User: The target is a YdhG-like domain-containing protein: MDSVQEYIDAIAPGHRSLFDRVSGLILEEFPQASVALSYGMPTYRVEKRRLHVGVWQHGVSIYGWGTDRDGGFSSRHPTLISGKATIRLRSKDTAVVTDDELRALIRAALRA
The starting antibody Fv, numbered sequentially along each chain, is: VH: EVTLKESGPALVKPTQTLTLTCTFSGFSLDTGGVQVGWIRQPPGKALEWLANIQSNDGKAYNPSLKNRLTISKDTSKNQVVLTMTNMDPVDTATYYCARRDPFDPEVWGQGTMVTVSS VL: DIQMTQSPSSLSASVGDRVTITCLASEDIQEDLAWYQQKPGKAPKLLIYAADDLTSGVPSRFSGSGSGTDYTLTISSLQPEDFATYYCQQYYNDLRTFGGGTKVEIK

Advisor: Every structure and binding outcome discussed here is a computed prediction, not a measurement.

User: What does heavy P102L do?

Advisor: It comes out far ahead of the start in the prediction and becomes the best design so far. In CDR-H3, proline rests against target Y39 and H52. Leucine keeps both and also reaches target Y63, so its longer nonpolar side chain probably fills this aromatic patch better. Elsewhere, heavy F103 trades target G64 for K84, and several polar contacts rearrange.

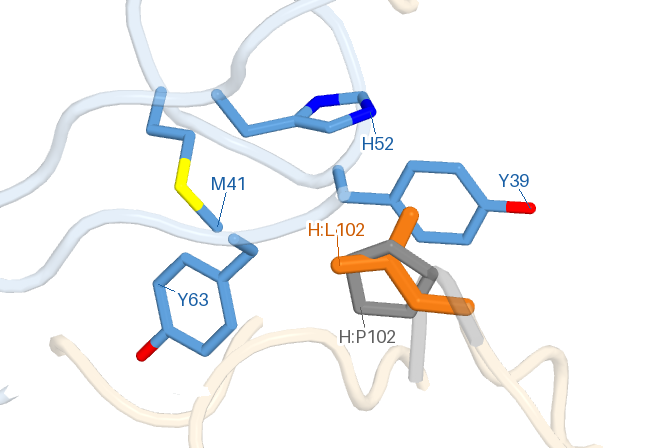
Heavy P102L near target Y39, H52 and Y63, with the old side chain gray, the new one orange and target residues blue. Each close-up shows one of several predicted models, with close polar atoms joined by dashes; only those that persist from model to model count as bonds in the text.

User: How does light D94W fare?

Advisor: Predicted binding is much weaker, so aspartate stays. This CDR-L3 residue lies along target L37 to Y39 and hydrogen bonds to the backbone of target L37, Y39 and G40. Tryptophan gives up those bonds for one to target D2, and the antibody shifts position. A bulky ring seems a poor substitute for that close polar fit.

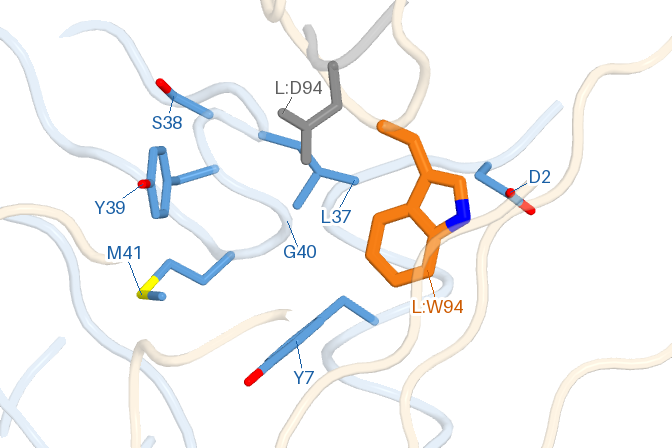
Light D94W with target D2, L37, Y39 and G40.

User: What about light Q30L?

Advisor: By the model, this mutant is far less likely to bind, and it is set aside. The CDR-L1 glutamine hydrogen bonds to target S34 and R45, which a leucine side chain cannot do. That may explain the loss, though the mutant has no reliable predicted placement to inspect.

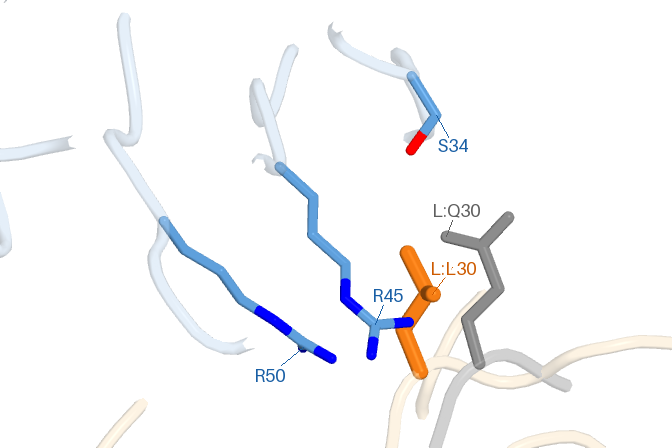
Light Q30L overlaid on the earlier design's pose, beside target S34, R45 and R50.

User: And light D32L, in the same loop?

Advisor: It falls far behind in the prediction and is dropped. Aspartate forms a salt bridge with target R50, while the leucine mutant cannot be positioned with confidence. Leaving that arginine without its charged partner is a plausible cause.

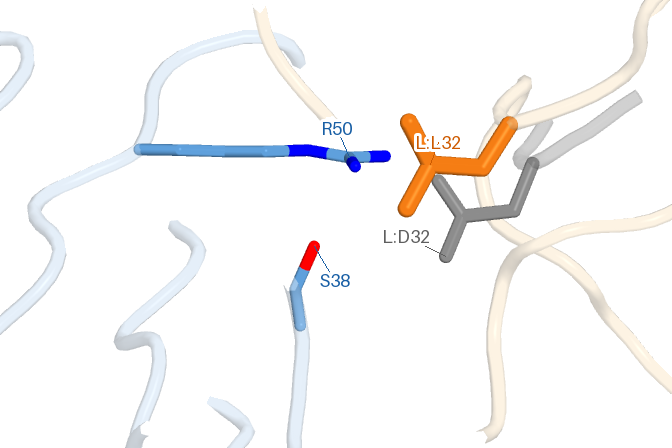
Light D32L overlaid on the earlier design's pose, beside target S38 and R50.

User: What happens with heavy F103D?

Advisor: The change is predicted to be deleterious, so phenylalanine remains. Its CDR-H3 ring sits against target Y63, K84 and A85. Aspartate instead hydrogen bonds to target T86, and neighboring heavy D104 loses its salt bridge to target K84. The new bond apparently cannot make up for those losses.

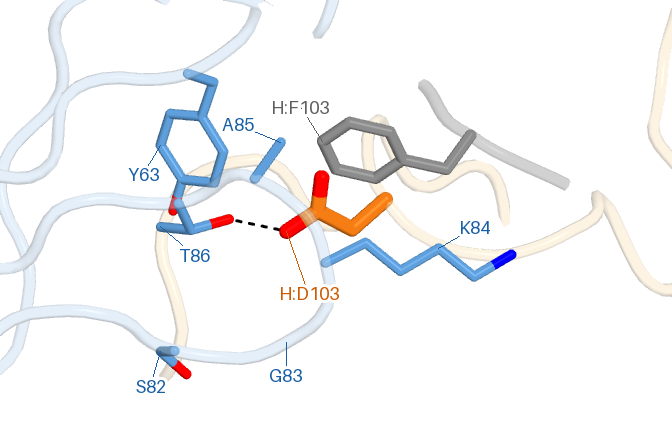
Heavy F103D among target Y63, K84, A85 and T86.

User: What is the result for light D94F?

Advisor: Modelled binding is much weaker, and the change is not kept. No trustworthy arrangement of the complex emerges. Phenylalanine cannot accept hydrogen bonds from the backbone of target Y39 and G40 as aspartate does, which probably contributes.

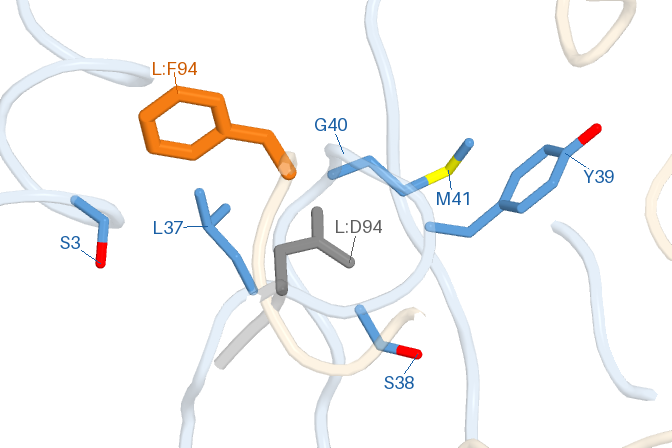
Light D94F beside target L37, S38, Y39 and G40.

User: How does heavy D101I compare?

Advisor: It comes out behind in the prediction and is discarded. Either residue at this CDR-H3 position only grazes target Y39, so direct contacts do not explain the result. The effect may be indirect: among other rearrangements, heavy D104 loses its salt bridge to target K84.

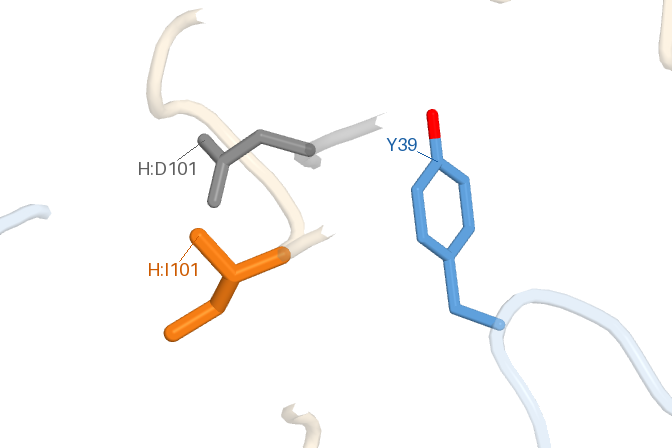
Heavy D101I next to target Y39.

User: What does light E31Q do?

Advisor: It is predicted to be neutral, so the best design so far keeps glutamate. The salt bridge from this CDR-L1 position to target R45 disappears, and glutamine only brushes target K48 and R50. However, light D32 picks up a salt bridge to target R45, which may compensate.

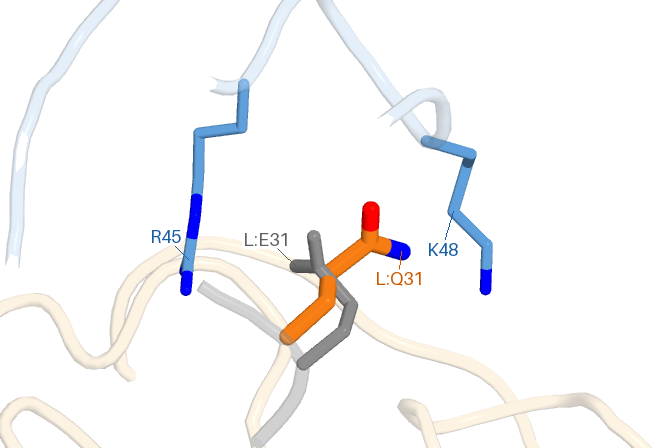
Light E31Q with target R45 and K48.

User: And heavy L102A?

Advisor: This mutant is much less likely to bind, by the model, so leucine stays. The prediction settles on no dependable binding position. Alanine's methyl group is presumably too small to span target Y39, H52 and Y63 as leucine does.

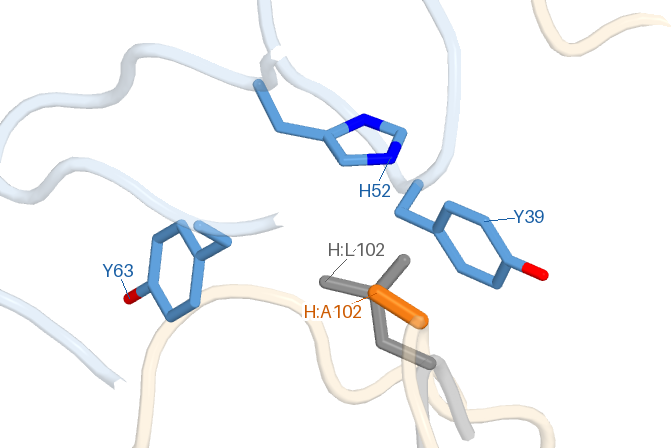
Heavy L102A facing target Y39, H52 and Y63.

User: What comes of heavy Q54F?

Advisor: Predicted binding is stronger, and this mutant, which also carries heavy P102L, is now the best design so far. In CDR-H2, glutamine lies against target G40 alone, whereas phenylalanine covers target Y39 too. The backbones of heavy D101 and L102 also gain hydrogen bonds to that tyrosine. Enclosing it more fully seems to outweigh the contacts lost between heavy F103 and target Y63 and between light Q30 and target R45.

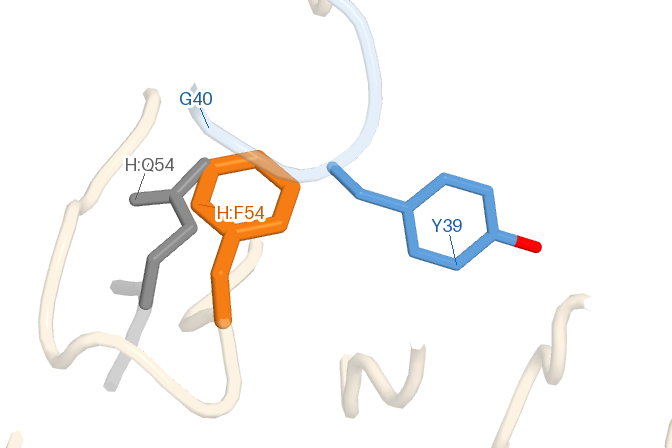
Heavy Q54F beside target Y39 and G40.

User: How about light D94R?

Advisor: It is predicted to be strongly deleterious and is left out. The model cannot place this mutant reliably. Arginine is long, positive and a hydrogen bond donor, so it probably mismatches the backbone of target Y39 and G40, where aspartate serves as an acceptor.

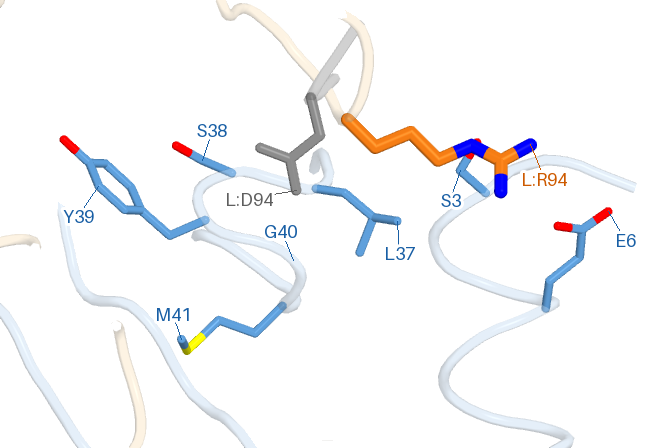
Light D94R with target L37, S38, Y39 and G40.

User: What does light E31Y give?

Advisor: It comes out ahead in the prediction and joins the best design so far. Tyrosine gives up glutamate's salt bridge to target R45, but hydrogen bonds to target E47 and lies against both E47 and K48. Light D52 also settles against target K48. Since glutamine is neutral here, the gain likely comes from the ring and hydroxyl engaging this target loop, rather than from simply removing a charge.

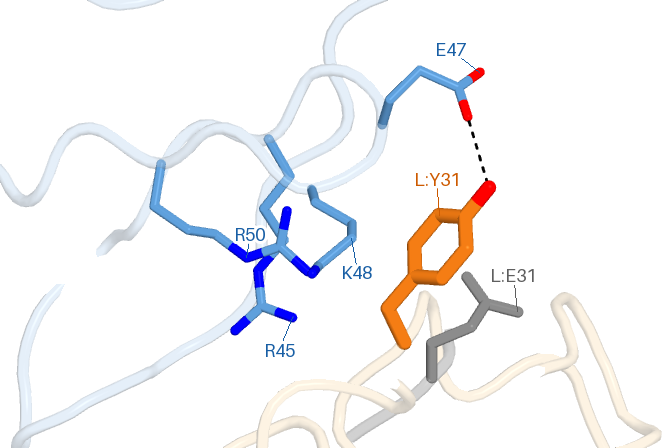
Light E31Y near target R45, E47 and K48.

User: And heavy V34M?

Advisor: Predicted binding is about the same, and valine is retained. Both side chains at this CDR-H1 position have only marginal contact with target Y39. Heavy L102 loses its backbone hydrogen bond to that tyrosine at no evident cost.

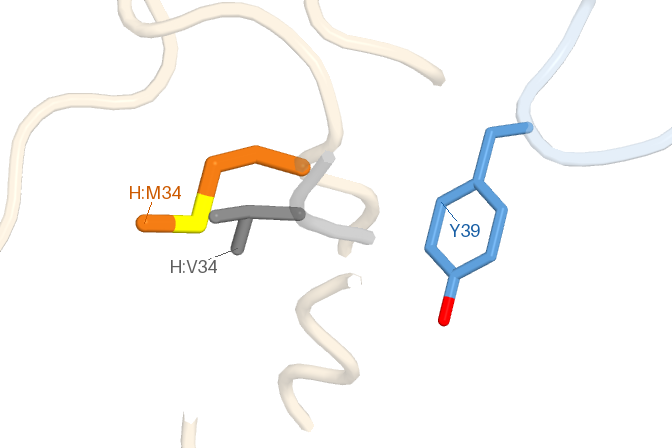
Heavy V34M near target Y39.

User: How does light N93I turn out?

Advisor: It lands far behind in the prediction, so asparagine stays. This CDR-L3 residue hydrogen bonds to target S3 and the backbone of target L37, and rests on target A36. Isoleucine merely skims target L37, and neighboring light D94 loses its backbone bond to that residue. The amide probably helps align the loop with the target strand.

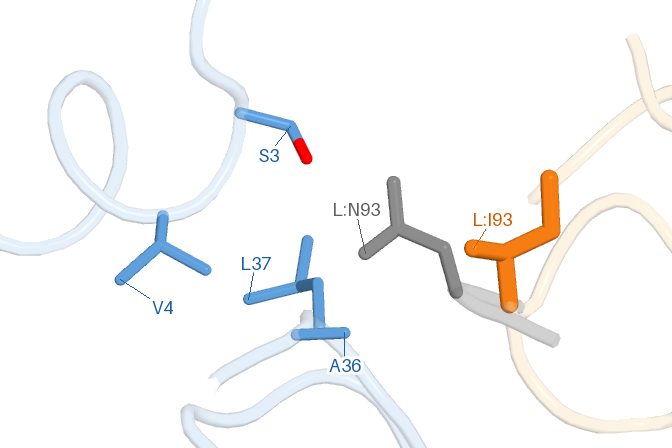
Light N93I with target S3, A36 and L37.

User: What about light D52E?

Advisor: By the model, the mutant is about equally likely to bind, and it is not adopted. Either acid at this CDR-L2 position touches target K48 and forms a salt bridge with it. The flexible lysine seems to accommodate the extra length.

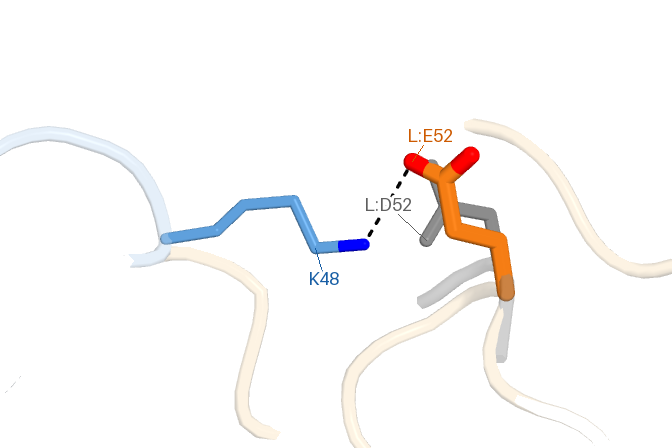
Light D52E beside target K48.

User: What is the effect of heavy G32L?

Advisor: It comes out level in the prediction, so glycine remains. Leucine in CDR-H1 leans on target Y63, which glycine hardly reaches. The contacts do not show why this added packing brings no gain.

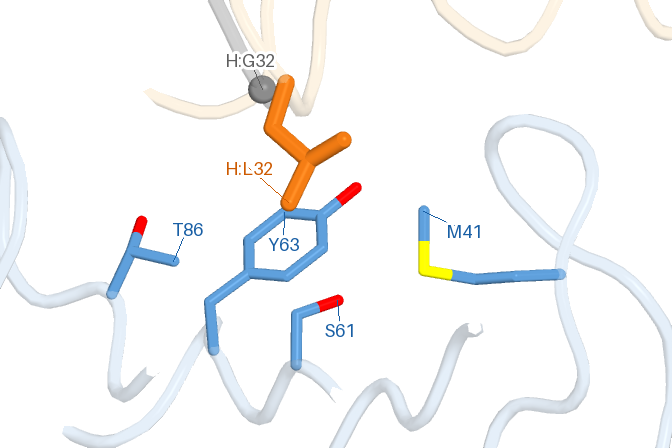
Heavy G32L near target M41, S61, Y63 and T86.

User: And light D94N?

Advisor: Computed binding is much weaker, and aspartate is kept. Asparagine still hydrogen bonds to the backbone of target Y39 and G40, but loses the backbone bond to target L37 and the contact with target S38. Light N93 also comes away from target A36. Because asparagine is nearly the same size as aspartate, bulk alone cannot explain this position's sensitivity. The charge or exact bonding geometry of the carboxylate likely matters.

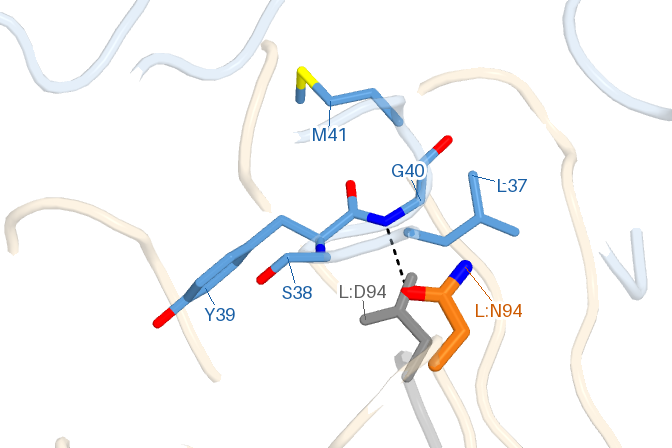
Light D94N alongside target L37, S38, Y39 and G40.

User: What happens with light A50D?

Advisor: The change is predicted to be neutral and is not carried forward. This CDR-L2 residue hydrogen bonds to target K48 through its own backbone, which either amino acid can do, and the added acid forms no salt bridge.

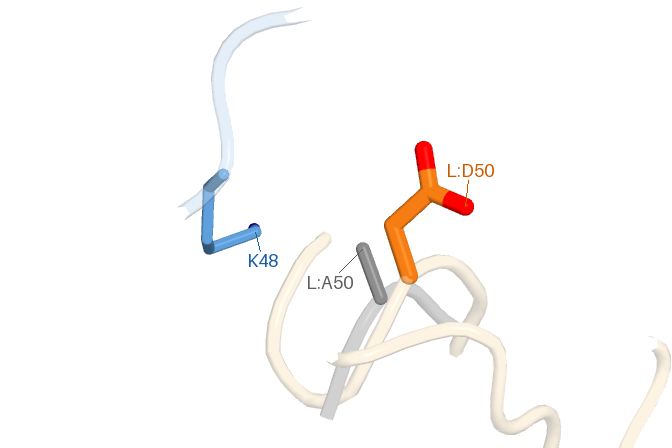
Light A50D next to target K48.

User: Which design is best overall?

Advisor: The one combining heavy Q54F, heavy P102L and light E31Y. It comes out far ahead of the start in the prediction, with a confidently modelled interface. Its sequence is: VH: EVTLKESGPALVKPTQTLTLTCTFSGFSLDTGGVQVGWIRQPPGKALEWLANIFSNDGKAYNPSLKNRLTISKDTSKNQVVLTMTNMDPVDTATYYCARRDLFDPEVWGQGTMVTVSS VL: DIQMTQSPSSLSASVGDRVTITCLASEDIQYDLAWYQQKPGKAPKLLIYAADDLTSGVPSRFSGSGSGTDYTLTISSLQPEDFATYYCQQYYNDLRTFGGGTKVEIK

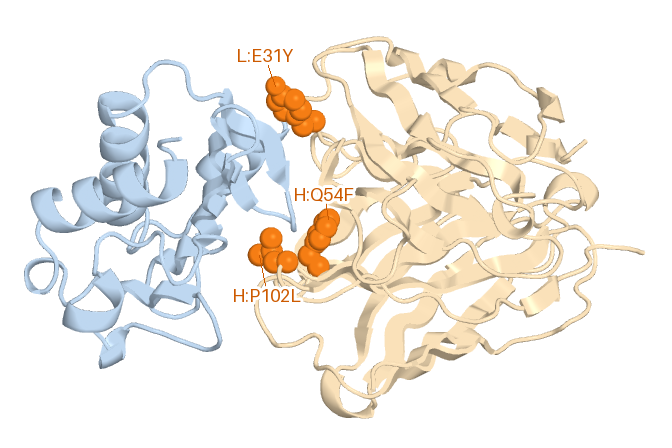
The whole final complex, with the target pale blue, the binder pale orange and the side chains that differ from the start as orange spheres.

User: What does this target want from a binder?

Advisor: On the heavy chain, the predictions favor sizeable nonpolar side chains: leucine at 102 against target Y39, H52 and Y63, phenylalanine at 54 over target Y39 and G40, and phenylalanine at 103 against target K84 and A85.

On the light chain, they favor specific polar partners. Light N93 and D94 bond to the target backbone between L37 and G40, light Q30 bonds to target S34, and light Y31 engages target E47 and K48. Acids meet the basic residues, with light D32 facing target R45 and R50, and aspartate or glutamate at light 52 facing target K48.

The predictions argue against replacing light D94, even with asparagine, putting aliphatic residues at light 30, 32 or 93 or heavy 101, shrinking heavy 102, or making heavy 103 acidic. Heavy 32, heavy 34 and light 50 tolerate the changes tried, but extra bulk or charge there brings no predicted benefit.